# Tuning an antibody interface against a ferredoxin

The target was a ferredoxin from the TACK group: MLEKQFNPEMLYNRVVHFYIDKKGFSKDKANKIAQSVVQKEAIRRICKNEECKHFSHDHVRNAETCLVDNCGCNEFTK

The starting antibody Fv, numbered sequentially along each chain, was: VH: EVQLVESGGGLVQPGGSLRLSCAASGFRVFIFPIHWVRQSPGKGLEWVARINLILGSTRYADSVKGRFTISADTSKNTAYLQMNSLRAEDTAIYYCSRDRDDEVDYLEYWGQGTLVTVSS VL: DIQMTQSPILLSASVGDRVTITCRASQDIDDELAWYQQRTNGSPRLLIYSASKLQSGVPSRFSGSRSGTDFTLTISSLQPEDEADYYCQQGESSPLTFGAGTKVEIK

Predicted complex (target, then binder):
Amino acid sequence: MLEKQFNPEMLYNRVVHFYIDKKGFSKDKANKIAQSVVQKEAIRRICKNEECKHFSHDHVRNAETCLVDNCGCNEFTK
Amino acid sequence: EVQLVESGGGLVQPGGSLRLSCAASGFRVFIFPIHWVRQSPGKGLEWVARINLILGSTRYADSVKGRFTISADTSKNTAYLQMNSLRAEDTAIYYCSRDRDDEVDYLEYWGQGTLVTVSS
Amino acid sequence: DIQMTQSPILLSASVGDRVTITCRASQDIDDELAWYQQRTNGSPRLLIYSASKLQSGVPSRFSGSRSGTDFTLTISSLQPEDEADYYCQQGESSPLTFGAGTKVEIK
């Protein structure tokens, strides 16, 4: 099953919309929550190999060899 | 291990310019917002600026807006603070810092600081 | 901007004492408050986030609490290594703002 493409701006805006329109939060509070949500999602998508630390989408099939120049990583590590 | 190392501080005359660097290791500056916070005897701790590369946003304190520019170079994993039109009240130790993993605006990691002195 | 009023400015206490430091926000900040420790010649160190949550690696003698816009940092049994400056910081709205600090001295 293919993982959804990471679009941080779209995720941010969806979270802001939800908290303002559905939960009645202030703009400042909704913005802070949205920033935290985007940050957590980005962290989840980062290869944990200490010599890599690139996004899953930089790896072949989101799992195999990292395609970033001069990266020696051959497997995305969760 | 997350580390932040500031550099580029020094003595500068009023009206002068300086560029501070914040070299990061153990994480990518692209992922986490990087903050600059300064500390002086007269004003204590004062937030200065933030860059969020994922979202492409920058923010500045009113006291530095128009004079300071925060930026980053992802290939060097380094953030910068370009300080122009420096004033005596900009004299401070400048820290760079990074948020906690799970919530923004809680500054979990700090560098050692770099001293900027603006004096005639 | 949200002002953070911190008291006392200076606190002198003995090893083993219970120490409390307070911080008042100029408006409602929910639980969006952090406490930092800064030892002489050191950088700030995050102790408490979200008003009452203990940062990893911080000794359990540190705790935080909230009553409305009043926030308290408590050290249940002061240790020699706790001699430092302590700062609160609100994170509810931009710009982030800090209290003026409390110096804790061992006597």
């Amino acid at each position: 099953m293919l993982e959804k493409q990471f679009n941080p701006e779209m995720l941010y805006n969806r979270v802001v919309h939800f908290y303002i329109d559905k939960k009645g939060f202030s703009k400042d509070k909704a913005n802070k929550i949205a920033q935290s949500v985007v940050q957590k999602e980005a962290i989840r998508r980062i290869c944990k190999n200490e010599e890599c630390k690139h996004f899953s989408h930089d790896h072949v099939r989101n799992a195999e060899t990292c395609l970033v120049d001069n990266c020696g990583c051959n497997e995305f590590t969760k | 291990e997350v580390q932040l190392v500031e550099s580029g501080g020094g003595l500068v005359q009023p009206g002068g310019s300086l560029r501070l660097s914040c070299a990061a290791s153990g994480f990518r500056v692209f992922i986490f917002p990087i903050h600059w916070v300064r500390q002086s005897p007269g004003k204590g701790l004062e937030w200065v600026a933030r860059i969020n590369l994922i979202l492409g946003s920058t923010r500045y304190a009113d006291s530095v807006k128009g004079r300071f520019t925060i930026s980053a170079d992802t290939s060097k994993n380094t953030a910068y603070l370009q300080m122009n039109s420096l004033r005596a009240e900009d004299t401070a130790i400048y820290y760079c810092s990074r948020d906690r993993d799970d919530e923004v605006d809680y500054l979990e990691y700090w560098g050692q600081g770099t001293l900027v002195t603006v004096s005639s | 901007d949200i002002q953070m009023t911190q008291s006392p400015i200076l606190l002198s206490a003995s090893v083993g004492d219970r120490v409390t430091i307070t911080c008042r926000a100029s408006q409602d900040i929910d639980d969006e408050l952090a406490w930092y420790q800064q030892r002489t010649n050191g950088s700030p160190r995050l102790l408490i986030y979200s008003a009452s949550k203990l940062q990893s690696g911080v000794p359990s003698r540190f705790s935080g609490s909230r009553s409305g816009t009043d926030f308290t940092l408590t050290i249940s049994s002061l240790q020699p290594e706790d001699e430092a400056d302590y700062y609160c910081q609100q994170g509810e709205s931009s710009p982030l703002t800090f209290g003026a600090g409390t110096k804790v001295e061992i006597k």

All structures were modelled and all effects on binding were predicted from them, not measured.

## Heavy-chain loops along the target helix

The first step combined heavy-chain Ile31Leu and Val104Tyr, with a negative predicted effect. Ile31 had rested against target Ala42, Ile46 and Phe55, while Val104 had touched target Lys32 and Gln35 and hydrogen-bonded through its backbone to Ser36. The mutant gave no reliable pose, so the starting design remained the baseline.

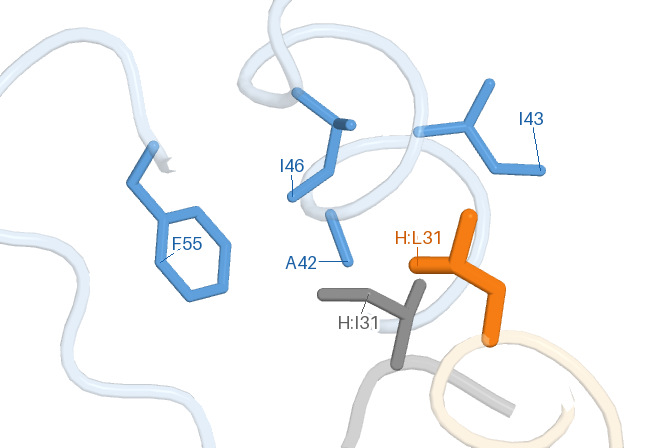
Heavy-chain Ile31Leu is shown near target Ala42, Ile43, Ile46 and Phe55, with the old side chain gray, the new one orange and target residues blue. In every panel, a dashed line is a polar contact in that particular model; the description keeps to bonds found in a majority of the models.

Heavy-chain Ile31Phe came next, and its predicted effect was also negative. An aromatic ring might seem suited to hydrophobic neighbors, but the complex could not be modelled confidently. The space may have been too tight for it.

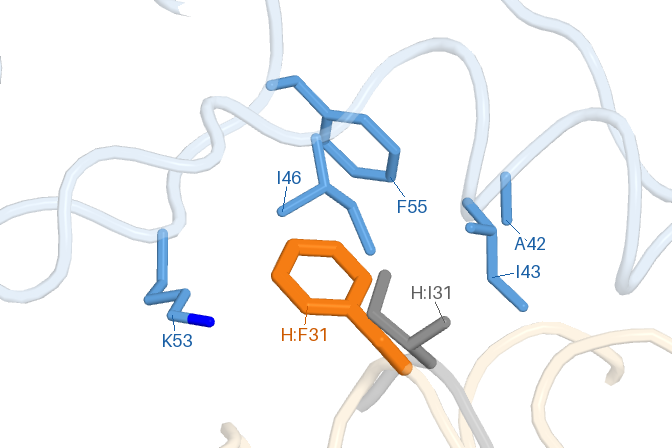
Heavy-chain Ile31Phe is shown near target Ile43, Ile46 and Phe55.

For heavy-chain Ile31Arg, Leu55Val and Val104Ser together, the predicted effect was strongly negative. Leu55 had covered target Pro8, Tyr12 and Val38. Shortening it, making position 104 polar and putting a long, charged residue at 31 could each have cost packing, but no dependable pose emerged to distinguish these explanations.

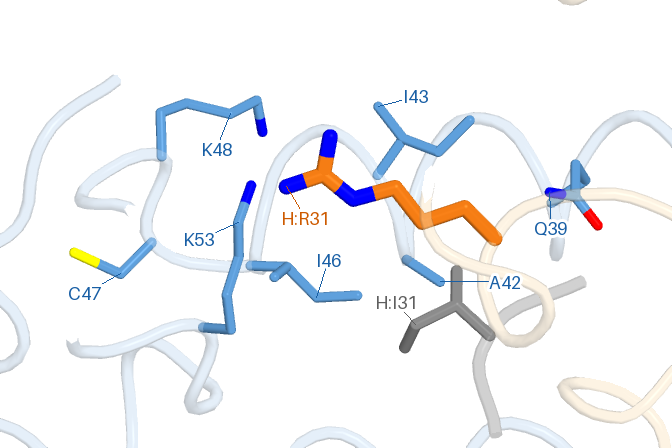
Heavy-chain Ile31Arg is shown near target Ile43, Ile46 and Lys53.

Pairing heavy-chain Arg28Leu with Ile31Phe had a negative predicted effect. Arg28 had lain against target Lys53 and hydrogen-bonded to its backbone, a bond that leucine's side chain cannot make. The pose was uncertain, and because Phe31 was unfavorable alone, Leu28's share was unclear.

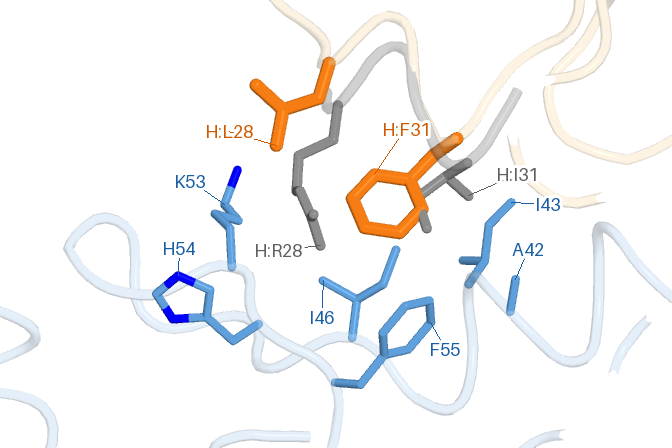
Heavy-chain Arg28Leu and Ile31Phe are shown near target Ile46, Lys53 and Phe55.

The predicted effect of heavy-chain Asp101Phe was negative. Asp101 had touched target Ile43 and formed a backbone hydrogen bond to Gln39. Phenylalanine could in principle preserve both, and with no trustworthy pose, the contacts did not explain the result.

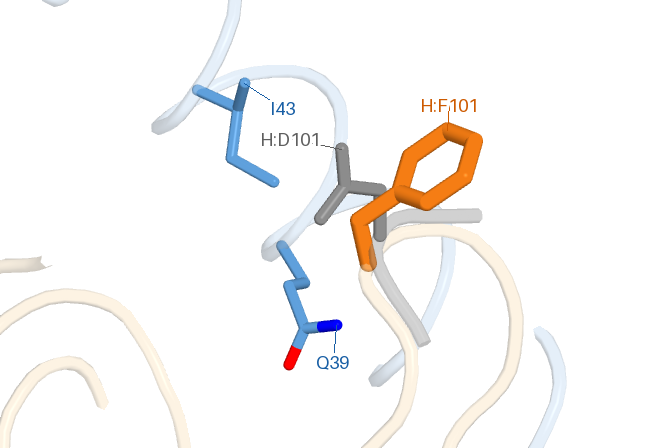
Heavy-chain Asp101Phe is shown beside target Gln39 and Ile43.

## Target lysines and the surrounding loops

Light-chain Glu32Trp and Gly91Phe had a neutral predicted effect, leaving the baseline unchanged. A salt bridge and a backbone hydrogen bond to target Lys32 gave way to packing, with Trp32 against target Lys29, Lys32 and Ile33, and Phe91 against Lys32. That lysine gained a salt bridge to heavy-chain Asp105 but also came near the like charge of heavy-chain Arg50. Gains and losses apparently balanced.

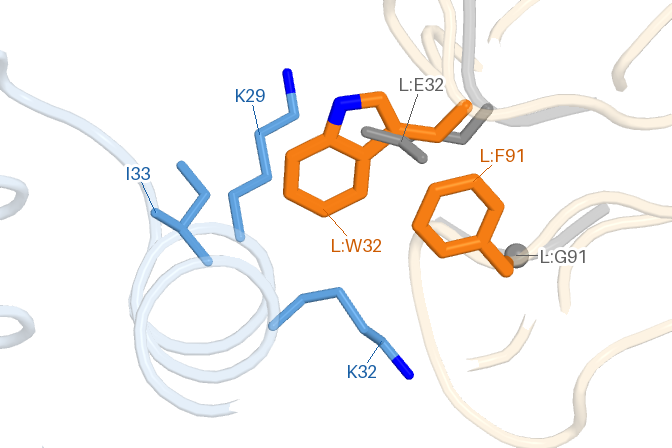
Light-chain Glu32Trp and Gly91Phe are shown with target Lys29, Lys32 and Ile33.

A step joining heavy-chain Ile31Phe and Glu103Gln with light-chain Glu32Trp gave a negative predicted effect. Glu103 had only grazed target Ser36 and Gln39, whereas light-chain Glu32 had supplied a salt bridge. No clear pose resulted, and Phe31 alone could have accounted for the decline.

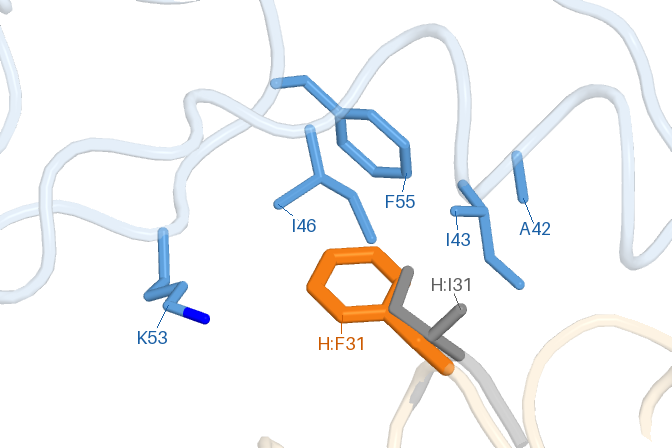
Heavy-chain Ile31Phe is shown near target Ala42, Ile46 and Phe55.

With heavy-chain Arg28His and Asp102Gly, the predicted effect was strongly negative. Histidine may have been too short to reach the target Lys53 backbone, while Asp102 had only brushed target Ser36, Gln39 and Lys40. The unreliable model left responsibility unresolved.

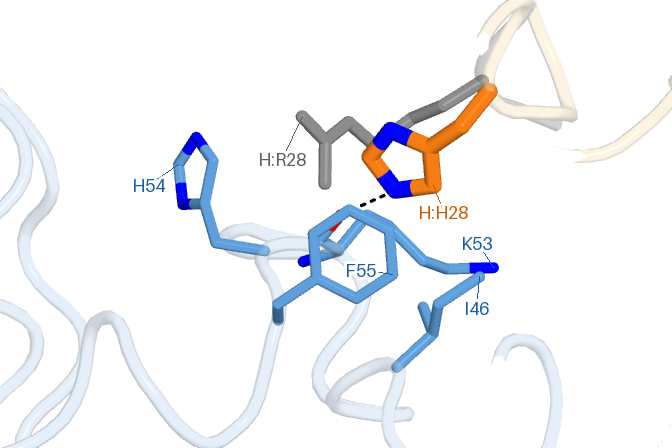
Heavy-chain Arg28His is shown near target Lys53, His54 and Phe55.

Heavy-chain Phe30Leu and Asp101Glu, made with light-chain Asp30Ser, were neutral in predicted effect and were not kept. Leu30 still met target Phe55, and Glu101 preserved the contacts with target Gln39 and Ile43. Ser30 gave up the salt bridge to target Lys29, suggesting that this bridge was dispensable or its loss was offset.

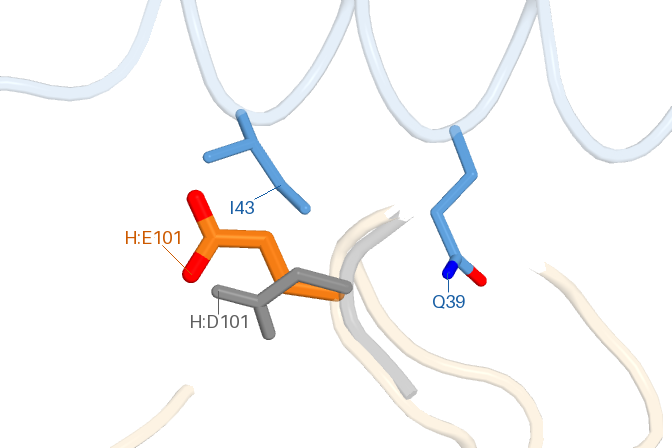
Heavy-chain Asp101Glu is shown beside target Gln39 and Ile43.

## CDR-H1 and its neighbors

Heavy-chain Phe32Trp, Leu55Asp and Asp99Phe likewise produced a neutral predicted effect. Trp32 added target Ala42 and Ile46 to its contacts with Gln39 and Ile43. Asp55 hydrogen-bonded to target Tyr12 but let go of Pro8 and Val38, and position 99 stayed peripheral. The pose shifted, bringing heavy-chain Phe30 and Ile31 onto target Pro8. Contacts had been exchanged without clear benefit, and the baseline stood.

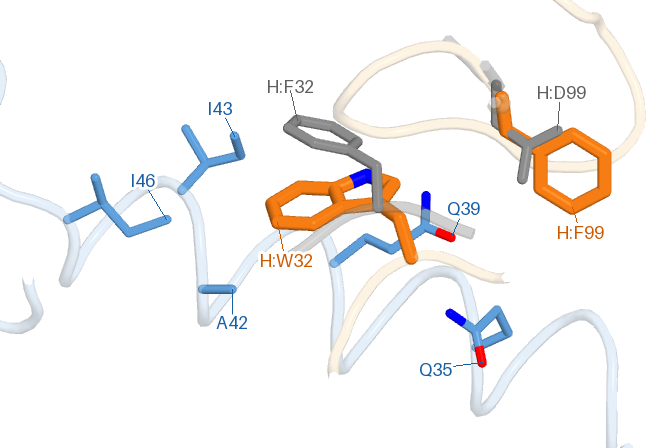
Heavy-chain Phe32Trp and Asp99Phe are shown near target Gln39, Ala42, Ile43 and Ile46.

For heavy-chain Ile31Asn, the predicted effect was positive, making it the new baseline. Asn31 retained contact with target Ile46, left Ala42 and Phe55, and hydrogen-bonded to the Lys53 backbone and, through its own backbone, to Gln39. Heavy-chain Arg28 gained hydrogen bonds to target Cys52 and His54, although heavy-chain Arg100 and Asp101 lost theirs to Gln39. A compact amide probably suited this site because it could use nearby polar groups without adding bulk.

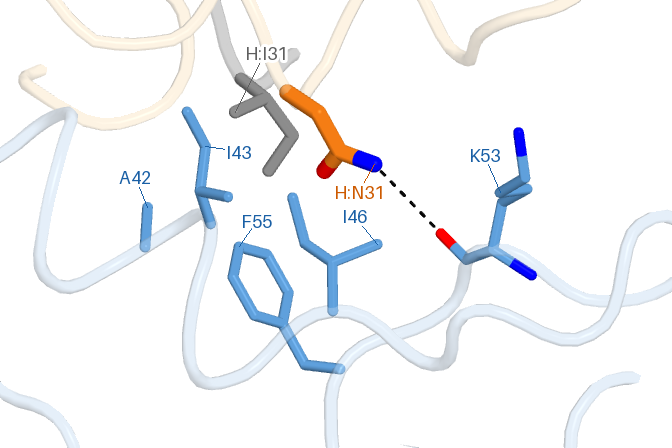
Heavy-chain Ile31Asn is shown near target Ile46, Lys53 and Phe55.

Combining heavy-chain Pro33Val with light-chain Asp30Gln had a strongly negative predicted effect. Gln30 removed a charge that had paired with target Lys29, though serine had been tolerated there in another combination. Pro33 had scarcely touched target Gln39, but its ring may have helped shape CDR-H1. Without a credible pose, this remained conjecture.

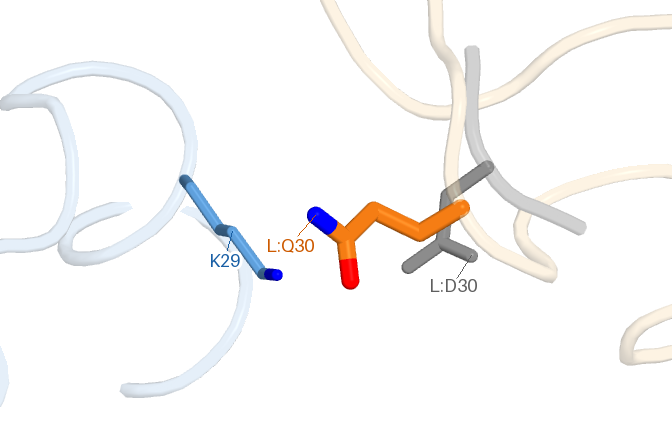
Light-chain Asp30Gln is shown beside target Lys29.

## CDR-L3 and the charged contacts

The predicted effect of heavy-chain Arg28Ile with light-chain Gly91Lys and Glu92Arg was strongly negative. Isoleucine could not reproduce Arg28's hydrogen bonds to target Cys52 and His54. Gly91 had bonded to target Lys32 and Glu92 had sat near Lys29, so the new positive charges may have been repelled. The pose was too uncertain to tell.

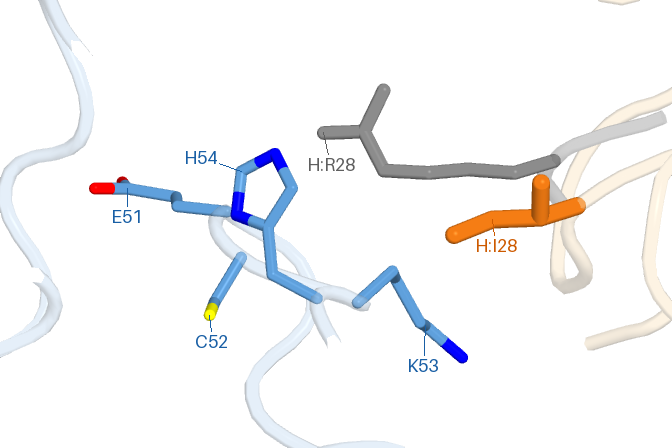
Heavy-chain Arg28Ile is shown near target Cys52, Lys53 and His54.

Heavy-chain Asp101Glu with light-chain Glu92Leu had a positive predicted effect, and both were carried forward. Each replaced a glancing contact with packing, Glu101 against target Ile43 and Leu92 against target Asp28 and Lys29. Light-chain Asp31 and Glu32 gained salt bridges to Lys29, while target Lys32 lost its bridge to heavy-chain Asp105 and gained a hydrogen bond to the heavy-chain Val104 backbone. Lysine's hydrocarbon stem can accommodate leucine while its tip pairs with acids, which may have helped, though neither mutation was isolated.

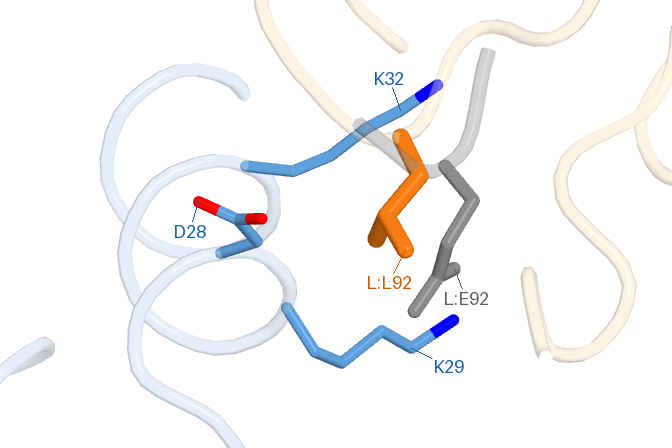
Light-chain Glu92Leu is shown with target Asp28, Lys29 and Lys32.

## The central helix and its heavy-chain partners

Heavy-chain Glu101Tyr, Asp102Gly and Tyr106Trp together gave a positive predicted effect and became the baseline. Tyr101 extended the packing from target Ile43 to Gln39 and Lys40. Gly102 exchanged contact with Lys40 for backbone hydrogen bonds to target Ser36 and Gln39, and Trp106 settled against target Lys32, which the tyrosine had only skimmed. Glycine may have let the loop approach the helix and seat the rings. Context seemed important, since Phe101 and Gly102 had each appeared in unfavorable designs.

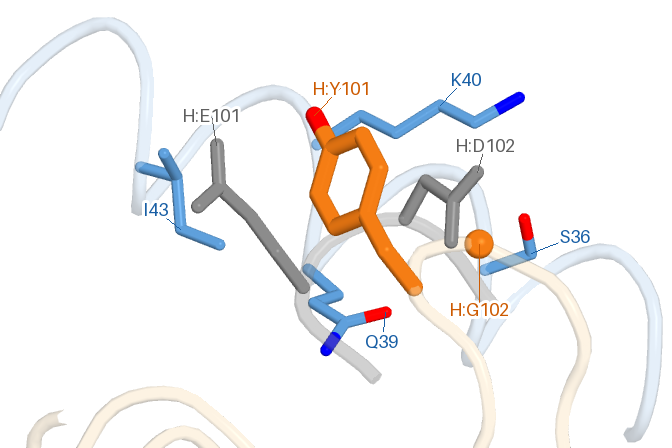
Heavy-chain Glu101Tyr and Asp102Gly are shown with target Ser36, Gln39, Lys40 and Ile43.

Heavy-chain Ile54Leu had a negative predicted effect and was dropped. Leucine kept target Pro8 and Ala42 but traded Gln39 for Val38. Heavy-chain Tyr101 also lost Gln39 and heavy-chain Val104 lost target Ser36, despite new packing elsewhere. Since these residues are isomers, the branch position probably mattered.

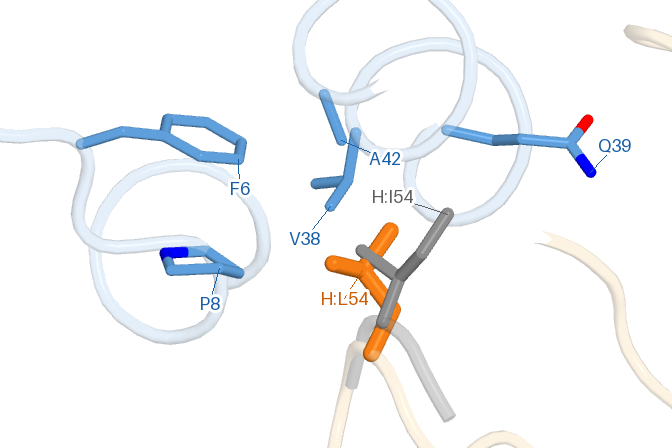
Heavy-chain Ile54Leu is shown with target Pro8, Val38, Gln39 and Ala42.

For heavy-chain Asn31Ile with light-chain Gly91Ala, the predicted effect was negative, so the baseline held. Both positions kept their backbone hydrogen bonds, and Ile31 added packing against target Ile46. However, heavy-chain Tyr101 lost target Gln39, heavy-chain Trp106 lost target Lys32, and light-chain Glu32 stopped packing against target Lys29. The result fitted the earlier preference for asparagine, although Ala91 may have contributed.

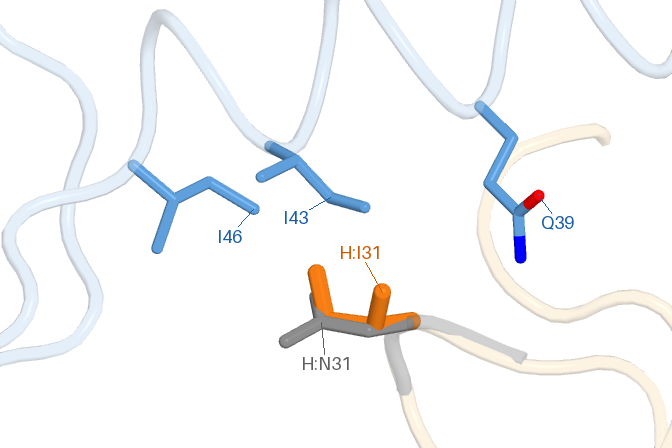
Heavy-chain Asn31Ile is shown with target Gln39, Ile43 and Ile46.

## What the target favored

The best design carried heavy-chain Ile31Asn, Asp101Tyr, Asp102Gly and Tyr106Trp, plus light-chain Glu92Leu: VH: EVQLVESGGGLVQPGGSLRLSCAASGFRVFNFPIHWVRQSPGKGLEWVARINLILGSTRYADSVKGRFTISADTSKNTAYLQMNSLRAEDTAIYYCSRDRYGEVDWLEYWGQGTLVTVSS VL: DIQMTQSPILLSASVGDRVTITCRASQDIDDELAWYQQRTNGSPRLLIYSASKLQSGVPSRFSGSRSGTDFTLTISSLQPEDEADYYCQQGLSSPLTFGAGTKVEIK

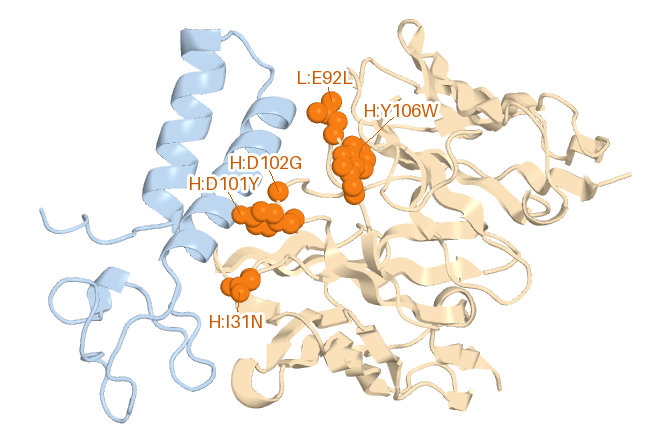
The whole final complex is shown with the target pale blue, the binder pale orange and side chains differing from the start as orange spheres.

Its predicted binding was far better than that of the starting design, although the modelled interface was only moderately confident.

Along the target helix from Lys32 to Ile43, the predictions favored a compact, polar asparagine at heavy-chain 31 and, as a group, aromatic residues at heavy-chain 101 and 106 with glycine at 102. Heavy-chain Val104 added packing and a backbone bond, and heavy-chain Arg50 hydrogen-bonded to target Gln35. Aliphatic heavy-chain Ile54 and Leu55 covered the patch around target Pro8, with isoleucine preferred at 54. Around target Lys29 and Lys32, the favored arrangement combined acids at light-chain 30 to 32, the backbone of light-chain Gly91 and a hydrophobic residue at light-chain 92.

The predictions argued against large side chains at heavy-chain 31 and phenylalanine alone at heavy-chain 101. More tentatively, because these changes came only in combinations, they discouraged replacing heavy-chain Arg28, Pro33 or Val104, or placing positive charges in CDR-L3 opposite the target's lysines.